Reading a Protein Interface: Mutations on a Minibinder for a Cation Transporter

A lone arginine stands out at this site. Around it lie greasy strand residues, and further along sits a cluster of acids. The target is a cation transporter, or possibly one domain of it, and the binder is a 93-residue minibinder.

Target sequence: MNLHQLNTEARAGHVDELNLIAIEGGDYLLEARVKGRAHPLDDARGKRLRVHSVEDARQLLQSLPLLSMNLVHWSVQDEMCGLGTHPEEDLKVPISQRSAW
Starting binder sequence: SPLSKEEQLRIFREVLAESPAAKRIVAKMYRLGVSPLRLYRRIVEVYRRKYPDIAQEYRGNEVKLSRILVKIAIRRAERLGVESLFEKLGLPQ

Here is the predicted structure of the unmutated complex.
């Protein structure tokens, strides 16, 4: 899904939430849940969109309607047997889509 | 501005009350002579450094930040055991 498609779904009221997912190296991925399905965001070239900060994500998203947004930390412990849960649900913290400034 | 002792203990008690690991955490604190206030402050200290983006996001809202950090730490005890939490905090076993 690209930002144009996300904007269309958001204006239609179909976006449940946005998840800003921390990854190795200090970067973040964006994921939109649309009608109960997770959609990774891609750039205009079709590559997985990466942002370098929460504020960079806000700048990218500033033209979209206000949505529920979360900061997500996936546990490296997901690879260990016996956990059995989605790590994003355990380390999912509400954040503002709008910059404080 | 720093939270008062009363506010710190209130946050800790409220988050513990929501967790199925609460009894195990309290039992370990009692066995090791670690006060609730000491455990709370150690959690906030360690987890603020571990999640600098969360700390930045909730800068200026110490109540919400502390509640989030304590929840994350207690979930570690729920998923990986109380011993794992105390080890991560650098507390005695």
């Amino acid at each position: 899904m690209n930002l144009h498609q996300l904007n269309t779904e958001a204006r239609a009221g179909h976006v449940d939430e946005l998840n800003l997912i921390a990854i190795e190296g200090g970067d973040y991925l964006l994921e939109a849940r649309v009608k109960g399905r997770a959609h990774p965001l891609d750039d205009a070239r079709g590559k997985r969109l990466r942002v370098h900060s929460v504020e960079d994500a806000r700048q990218l998203l500033q033209s979209l309607p206000l949505l529920s947004m979360n900061l997500v930390h996936w546990s490296v412990q997901d690879e260990m047997c016996g956990l059995g849960t989605h790590p994003e649900e355990d380390l999912k913290v509400p954040i503002s889509q709008r910059s404080a400034w | 501005s720093p939270l008062s002792k009363e506010e710190q203990l209130r946050i800790f008690r409220e988050v513990l009350a929501e967790s199925p690991a609460a009894k195990r955490i309290v039992a370990k604190m009692y066995r090791l002579g670690v006060s609730p206030l000491r455990l709370y402050r150690r959690i906030v200290e360690v987890y603020r450094r571990k999640y600098p983006d969360i700390a930045q996001e909730y800068r200026g809202n110490e109540v919400k930040l502390s509640r989030i950090l304590v929840k994350i730490a207690i979930r570690r005890a729920e998923r990986l055991g109380v011993e794992s939490l105390f080890e991560k905090l650098g507390l005695p076993q």

That arginine is the target's R58. The greasy strands supply L71, L91, V93 and P94, with I95 just beyond, while Y28 and H73 add polar groups. The acids are E88, E89 and D90. In the starting model, helix 4 of the binder places D53 by Y28 and H73, I54 and Y58 against V93, and E57 in a salt bridge with R58. Helix 5 sets I68 on V93, I72 on L91, and R75 and R79 by D90.

Structures and outcomes alike are computed: a structure prediction model's interface score stands in for any measurement of binding. Each round mutates the parent sequence, meaning the best predicted design so far, and a mutation is carried forward only if the prediction improves.

Round 1. The mutations are I54V and R79K. Here the pair is predicted to raise binding, so both enter the parent sequence. On helix 4, I54 rests on the target's V93; V54 reaches both L91 and V93. On helix 5, R79 has a salt bridge with D90, whereas K79 lies against E88. Both swaps preserve character, greasy for greasy and positive for positive, which may be why the site tolerates them. The pose also shifts, and the two effects cannot be separated.

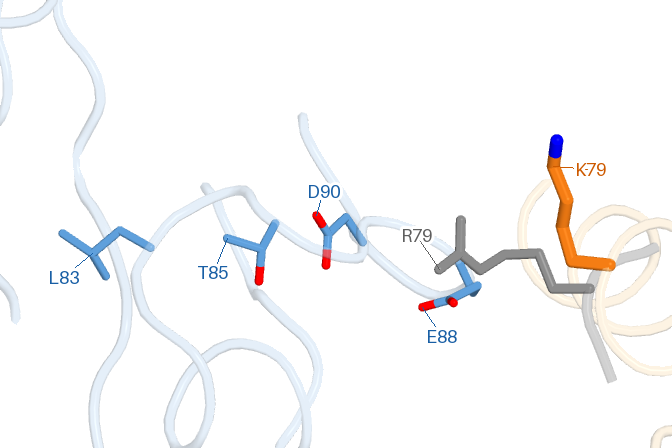
R79K beside the target's L83, T85, E88 and D90, with the old side chain gray, the new one orange and the target's residues blue. The close-ups each come from a single predicted structure, whose polar contacts are dashed; only those that persist from model to model count as bonds in the text.

Round 2. The mutation is E57D, on helix 4. If E57D is introduced, the predicted verdict for binding will be a large impairment, and the parent sequence stays. E57 pairs with the target's R58 and touches I95. D57 instead hydrogen-bonds to Y28 and H73 and sits against L71, in a different pose. The acid survives but its side chain is shorter, which probably makes R58 harder to reach.

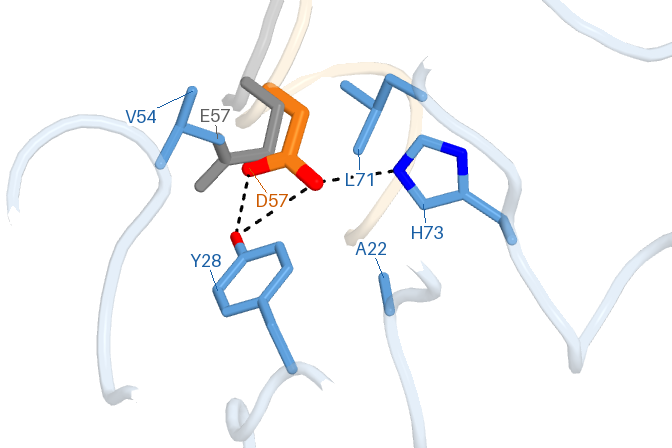
E57D near the target's A22, Y28, V54, L71 and H73, with the old binder laid onto the new pose.

Round 3. The mutations are I68K and R75Y, both on helix 5. I68K with R75Y — predicted call: much worse. The parent sequence stands. I68 covers the target's V93, and R75 hydrogen-bonds to the backbone of D90. With both replaced, the model finds no pose it trusts. A charged lysine probably suits greasy V93 poorly, though the round cannot say which mutation does the harm.

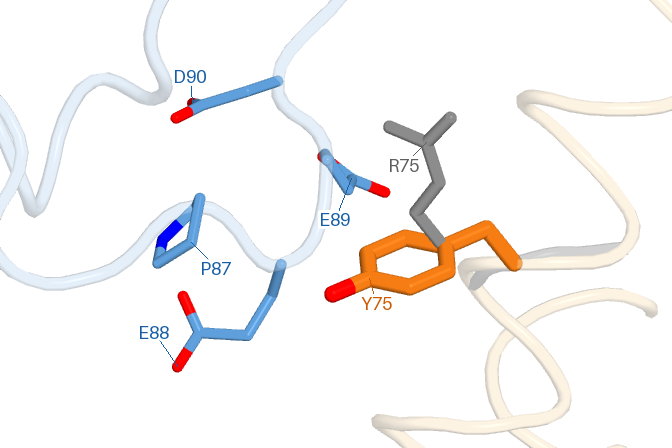
R75Y near the target's P87, E88, E89 and D90, with the variant laid onto the earlier design's pose.

Round 4. The mutations are Y58F on helix 4 and K88Q on helix 6. [Y58F, K88Q] predicted binding outlook: likely strongly negative. Neither is kept. Y58 rests on the target's V93 and hydrogen-bonds to the backbone of P94; K88 has only a faint contact with E89. The variant's placement is uncertain. Phenylalanine lacks the hydroxyl needed for that hydrogen bond, a plausible part of the loss, but K88Q may contribute.

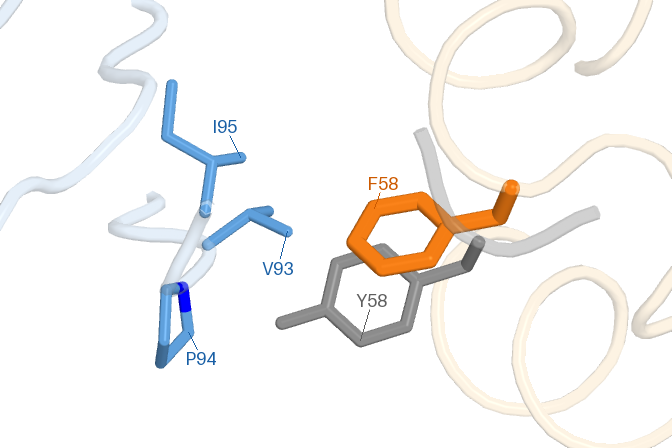
Y58F near the target's V93, P94 and I95.

Round 5. The mutations are D53V and E57Q, one helical turn apart on helix 4. Here the pair is predicted to lower binding severely, and the parent sequence is unchanged. D53 hydrogen-bonds to the target's Y28 and H73 and touches L71, while E57 holds R58. The model cannot place the variant reliably. Both mutations remove a negative charge, which may weaken the polar side of the contact; their shares remain unknown.

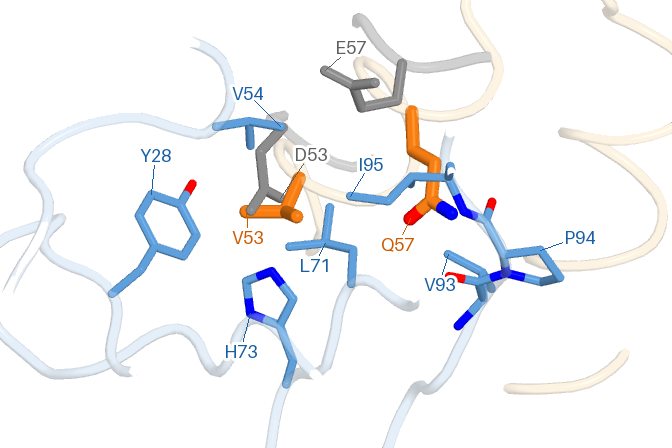
D53V and E57Q near the target's Y28, V54, L71, H73, V93, P94 and I95, with the variant laid onto the earlier design's pose.

Round 6. The mutations are V54L and Y58F, both on helix 4. If V54L and Y58F are introduced, the predicted verdict for binding will be a large impairment, so neither is adopted. V54 touches the target's L91 and V93; L54 moves to L71. F58 still covers V93 but loses the hydrogen bond to the backbone of P94. That missing polar contact may matter, but the pose shifts too, and leucine's added bulk could also be at fault.

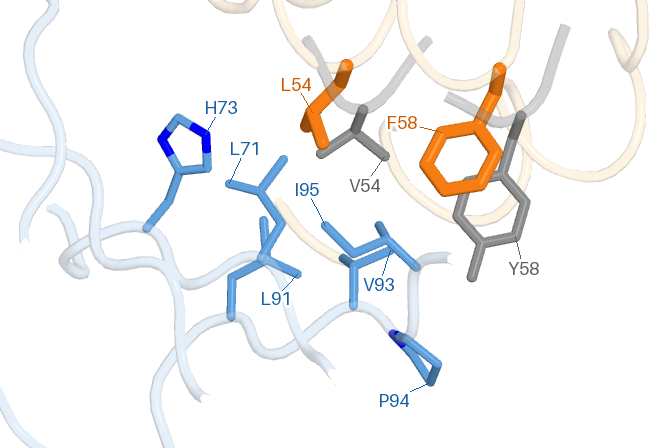
V54L and Y58F near the target's L71, H73, L91, V93, P94 and I95.

Round 7. The mutation is I72Y, on helix 5. I72Y — predicted call: better. Y72 joins the parent sequence. Both isoleucine and tyrosine rest on the target's L91, but the pose shifts. The binder's R76 gains a salt bridge with the target's E79, while Y51 and V54 lose contact with L91. Tyrosine's larger aromatic face may cover L91 well, though the mixed contact changes leave the gain only partly explained.

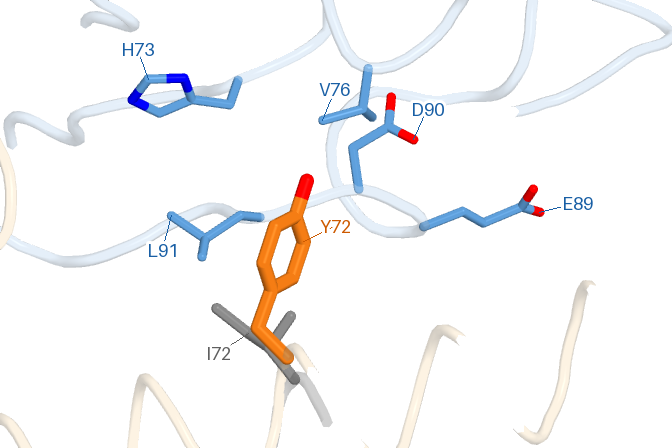
I72Y near the target's H73, V76, E89, D90 and L91.

Round 8. The mutation is Q56E, on helix 4. [Q56E] predicted binding outlook: likely negative. The parent sequence keeps Q56. Neither side chain has a steady contact with the target. The neighboring E57 even gains a hydrogen bond to the backbone of the target's S96, so the listed contacts do not explain the decline.

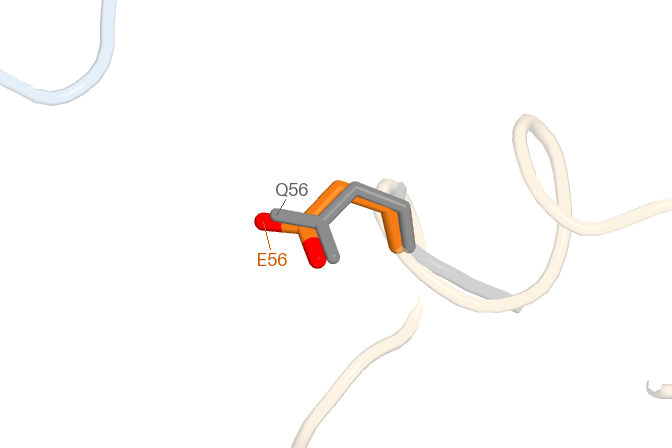
Q56E, with no target residue close enough to be drawn.

Round 9. The mutations are E57V on helix 4 and R75K on helix 5. Here the pair is predicted to lower binding, and neither is carried forward. V57 touches the target's V54 and I95 but gives up the salt bridge that E57 makes with R58. R75 hydrogen-bonds to the backbone of E89, whereas K75 lies against L91. Greasy contact at 57 probably does not replace the lost charge pairing, but R75K may share the blame.

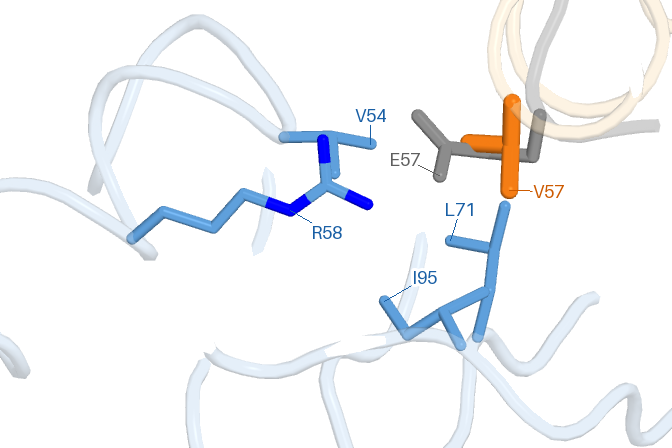
E57V near the target's V54, R58, L71 and I95.

Round 10. The mutations are E57R on helix 4 and Y72F on helix 5. If E57R and Y72F are introduced, the predicted verdict for binding will be a large impairment, and the parent sequence remains. E57 pairs with the target's R58; Y72 covers L91. The variant's pose is not dependable. Arginine facing R58 sets like charges together, a likely penalty, though Y72F is not cleared by this test.

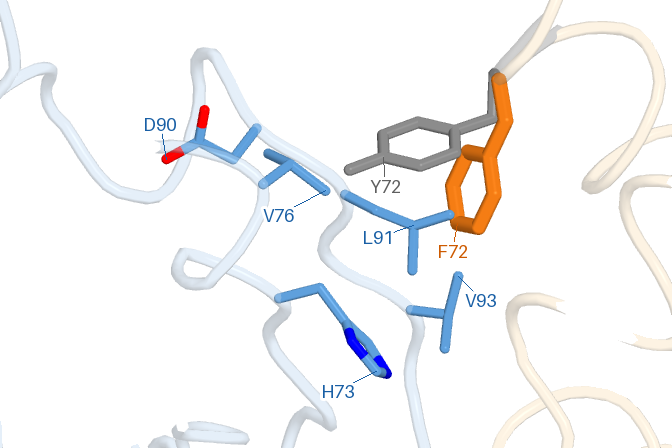
Y72F near the target's H73, V76, D90, L91 and V93, with the variant laid onto the earlier design's pose.

Round 11. The mutations are E57Q on helix 4 and I68V on helix 5. E57Q with I68V — predicted call: much worse. Both are dropped. E57 pairs with the target's R58 and touches I95, while I68 covers V93. The model loses confidence in where the variant sits. Glutamine is polar but uncharged, so it cannot form the salt bridge; valine's smaller greasy surface may also cost something.

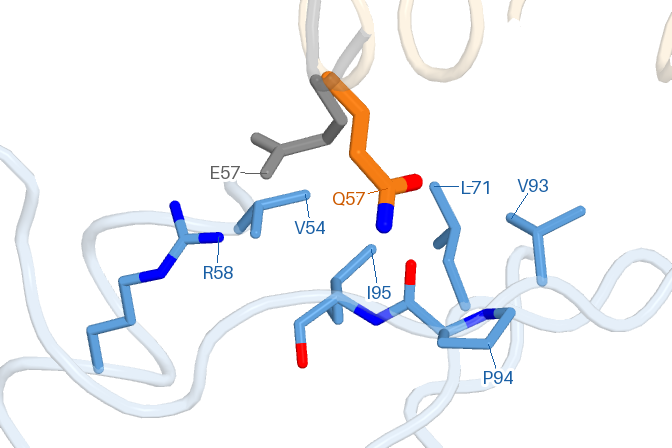
E57Q near the target's V54, R58, L71, V93, P94 and I95, with the variant laid onto the earlier design's pose.

Round 12. The mutations are K64E and V70I, both on helix 5. [K64E, V70I] predicted binding outlook: likely strongly positive. Both enter the parent sequence. Neither position steadily touches the target before or after. Still, the pose shifts: Y51 regains the target's L91, and the binder's V54 now meets L71 and V93. Any benefit is therefore probably indirect, and the contacts do not reveal which mutation brings it.

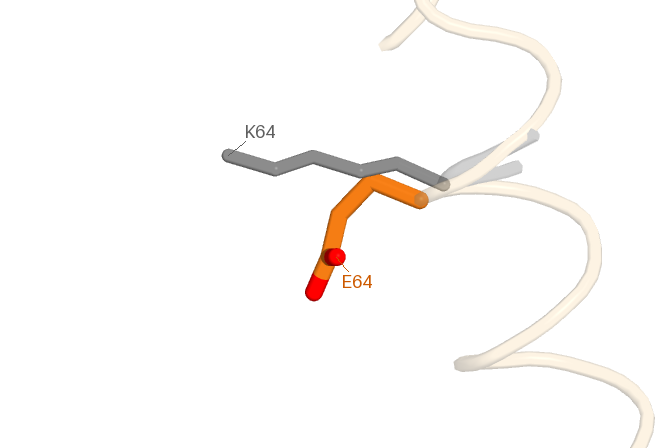
K64E, with no target residue close enough to be drawn.

Round 13. The mutation is E57A, on helix 4. Here E57A is predicted to lower binding severely, so E57 stays. E57 pairs with the target's R58 and rests on V54 and I95; A57 has only slight contact with R58 and I95. Y72 gains V93 and a hydrogen bond to the backbone of K92, but Y58 loses V93. Alanine is small and uncharged, which likely explains much of the loss.

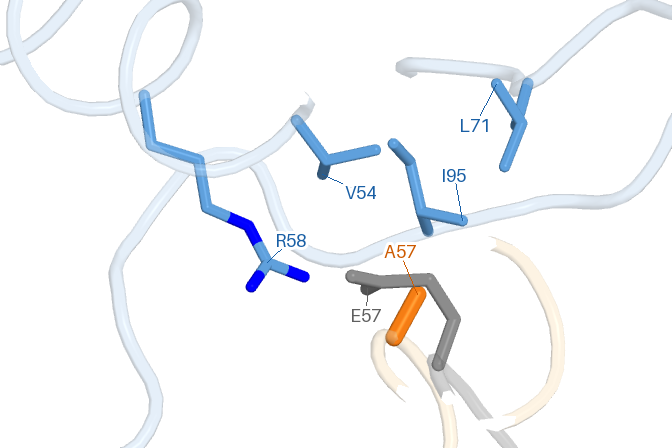
E57A near the target's V54, R58, L71 and I95.

Round 14. The mutations are P36A on helix 3 and Y72F on helix 5. If P36A and Y72F are introduced, the predicted verdict for binding will be a large impairment, and neither is retained. Position 36 has no steady target contact. Y72 rests on the target's D90 and L91; F72 keeps L91 but turns toward H73, W74 and S75. Y51 and V54 lose listed contacts as the pose shifts. The missing hydroxyl may matter near polar D90, but P36A clouds the test.

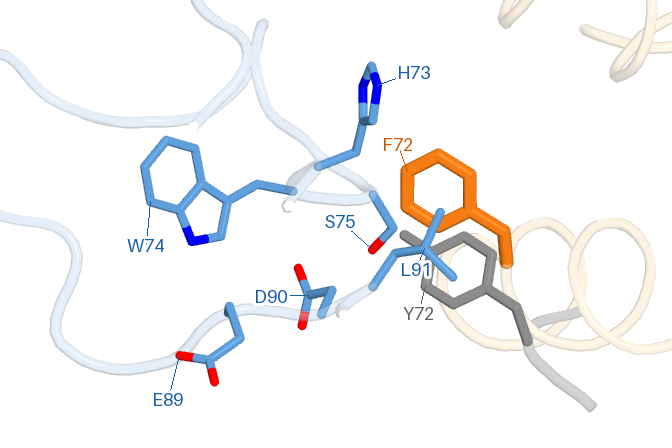
Y72F near the target's H73, W74, S75, E89, D90 and L91.

Round 15. The mutations are D53S and E57F, both on helix 4. D53S with E57F — predicted call: much worse. The parent sequence holds. D53 hydrogen-bonds to the target's Y28 and H73, and E57 pairs with R58. No trustworthy pose emerges for the variant. Both acids are gone, and phenylalanine cannot pair with R58, a likely cost that the round cannot separate from D53S.

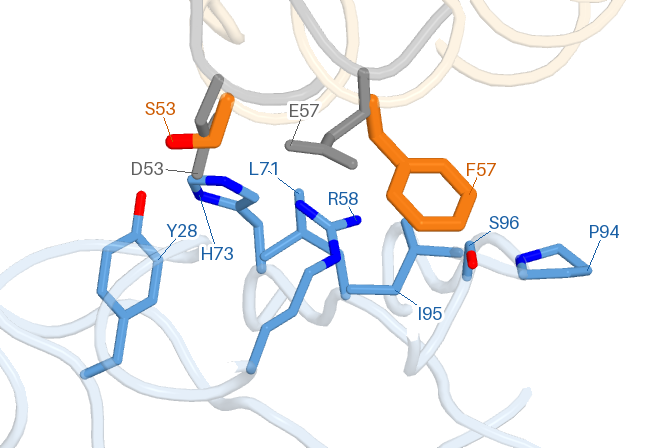
D53S and E57F near the target's Y28, R58, L71, H73, P94, I95 and S96, with the variant laid onto the earlier design's pose.

Round 16. The mutations are D53E and Y58K, both on helix 4. [D53E, Y58K] predicted binding outlook: likely strongly negative. Neither is accepted. D53 serves the target's Y28 and H73, while Y58 covers V93 and hydrogen-bonds to the backbone of P94. The modelled placement is again unreliable. Glutamate keeps the charge but is longer, and lysine loses the aromatic ring; either change could hurt.

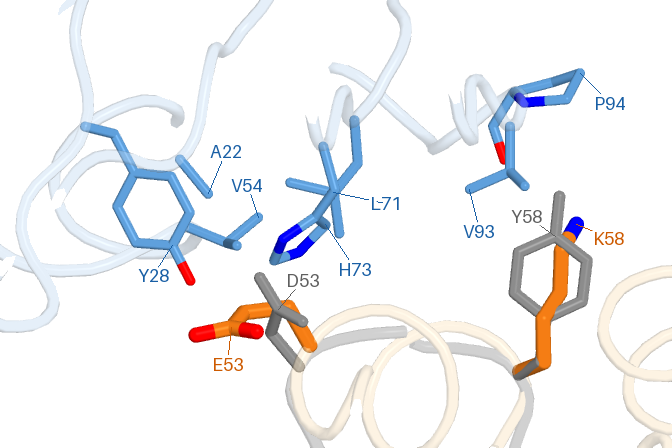
D53E and Y58K near the target's A22, Y28, V54, L71, H73, V93 and P94, with the variant laid onto the earlier design's pose.

The best design is therefore the parent sequence left by round 12, carrying I54V, K64E, V70I, I72Y and R79K. It is predicted to bind far better than the start, with a confidently modelled interface.

Final binder sequence: SPLSKEEQLRIFREVLAESPAAKRIVAKMYRLGVSPLRLYRRIVEVYRRKYPDVAQEYRGNEVELSRILIKYAIRRAEKLGVESLFEKLGLPQ

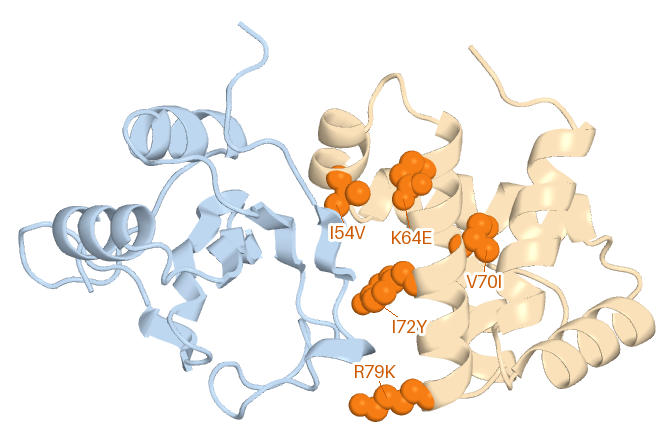
The whole final complex, with the target pale blue, the binder pale orange and the side chains that differ from the start shown as orange spheres.

What does this target want from a binder? The clearest lesson is at position 57, where the predictions favor glutamate for the target's R58. Aspartate and alanine, each tested alone, are both predicted to be much worse, and every other replacement loses alongside a partner mutation. Near Y28 and H73, the predictions favor keeping D53, though it is never tested alone.

Against the greasy strands, they favor valine at 54, tyrosine at 58 and isoleucine at 68, again with doubt because the mutations there come in pairs. At 72, tyrosine is favored over isoleucine in a clean test; phenylalanine looks poor, but only in company. Toward the acids, a positive side chain at 79 fits, and in the final model K79 pairs with E89. Keeping R75 also seems prudent.

The predictions advise against removing the acid at 57, and more tentatively against placing charge over V93 or stripping the hydroxyl from Y58. Positions away from the contact deserve care too: Q56E is predicted to hurt, while K64E and V70I together are predicted to help, without a direct contact to explain either result.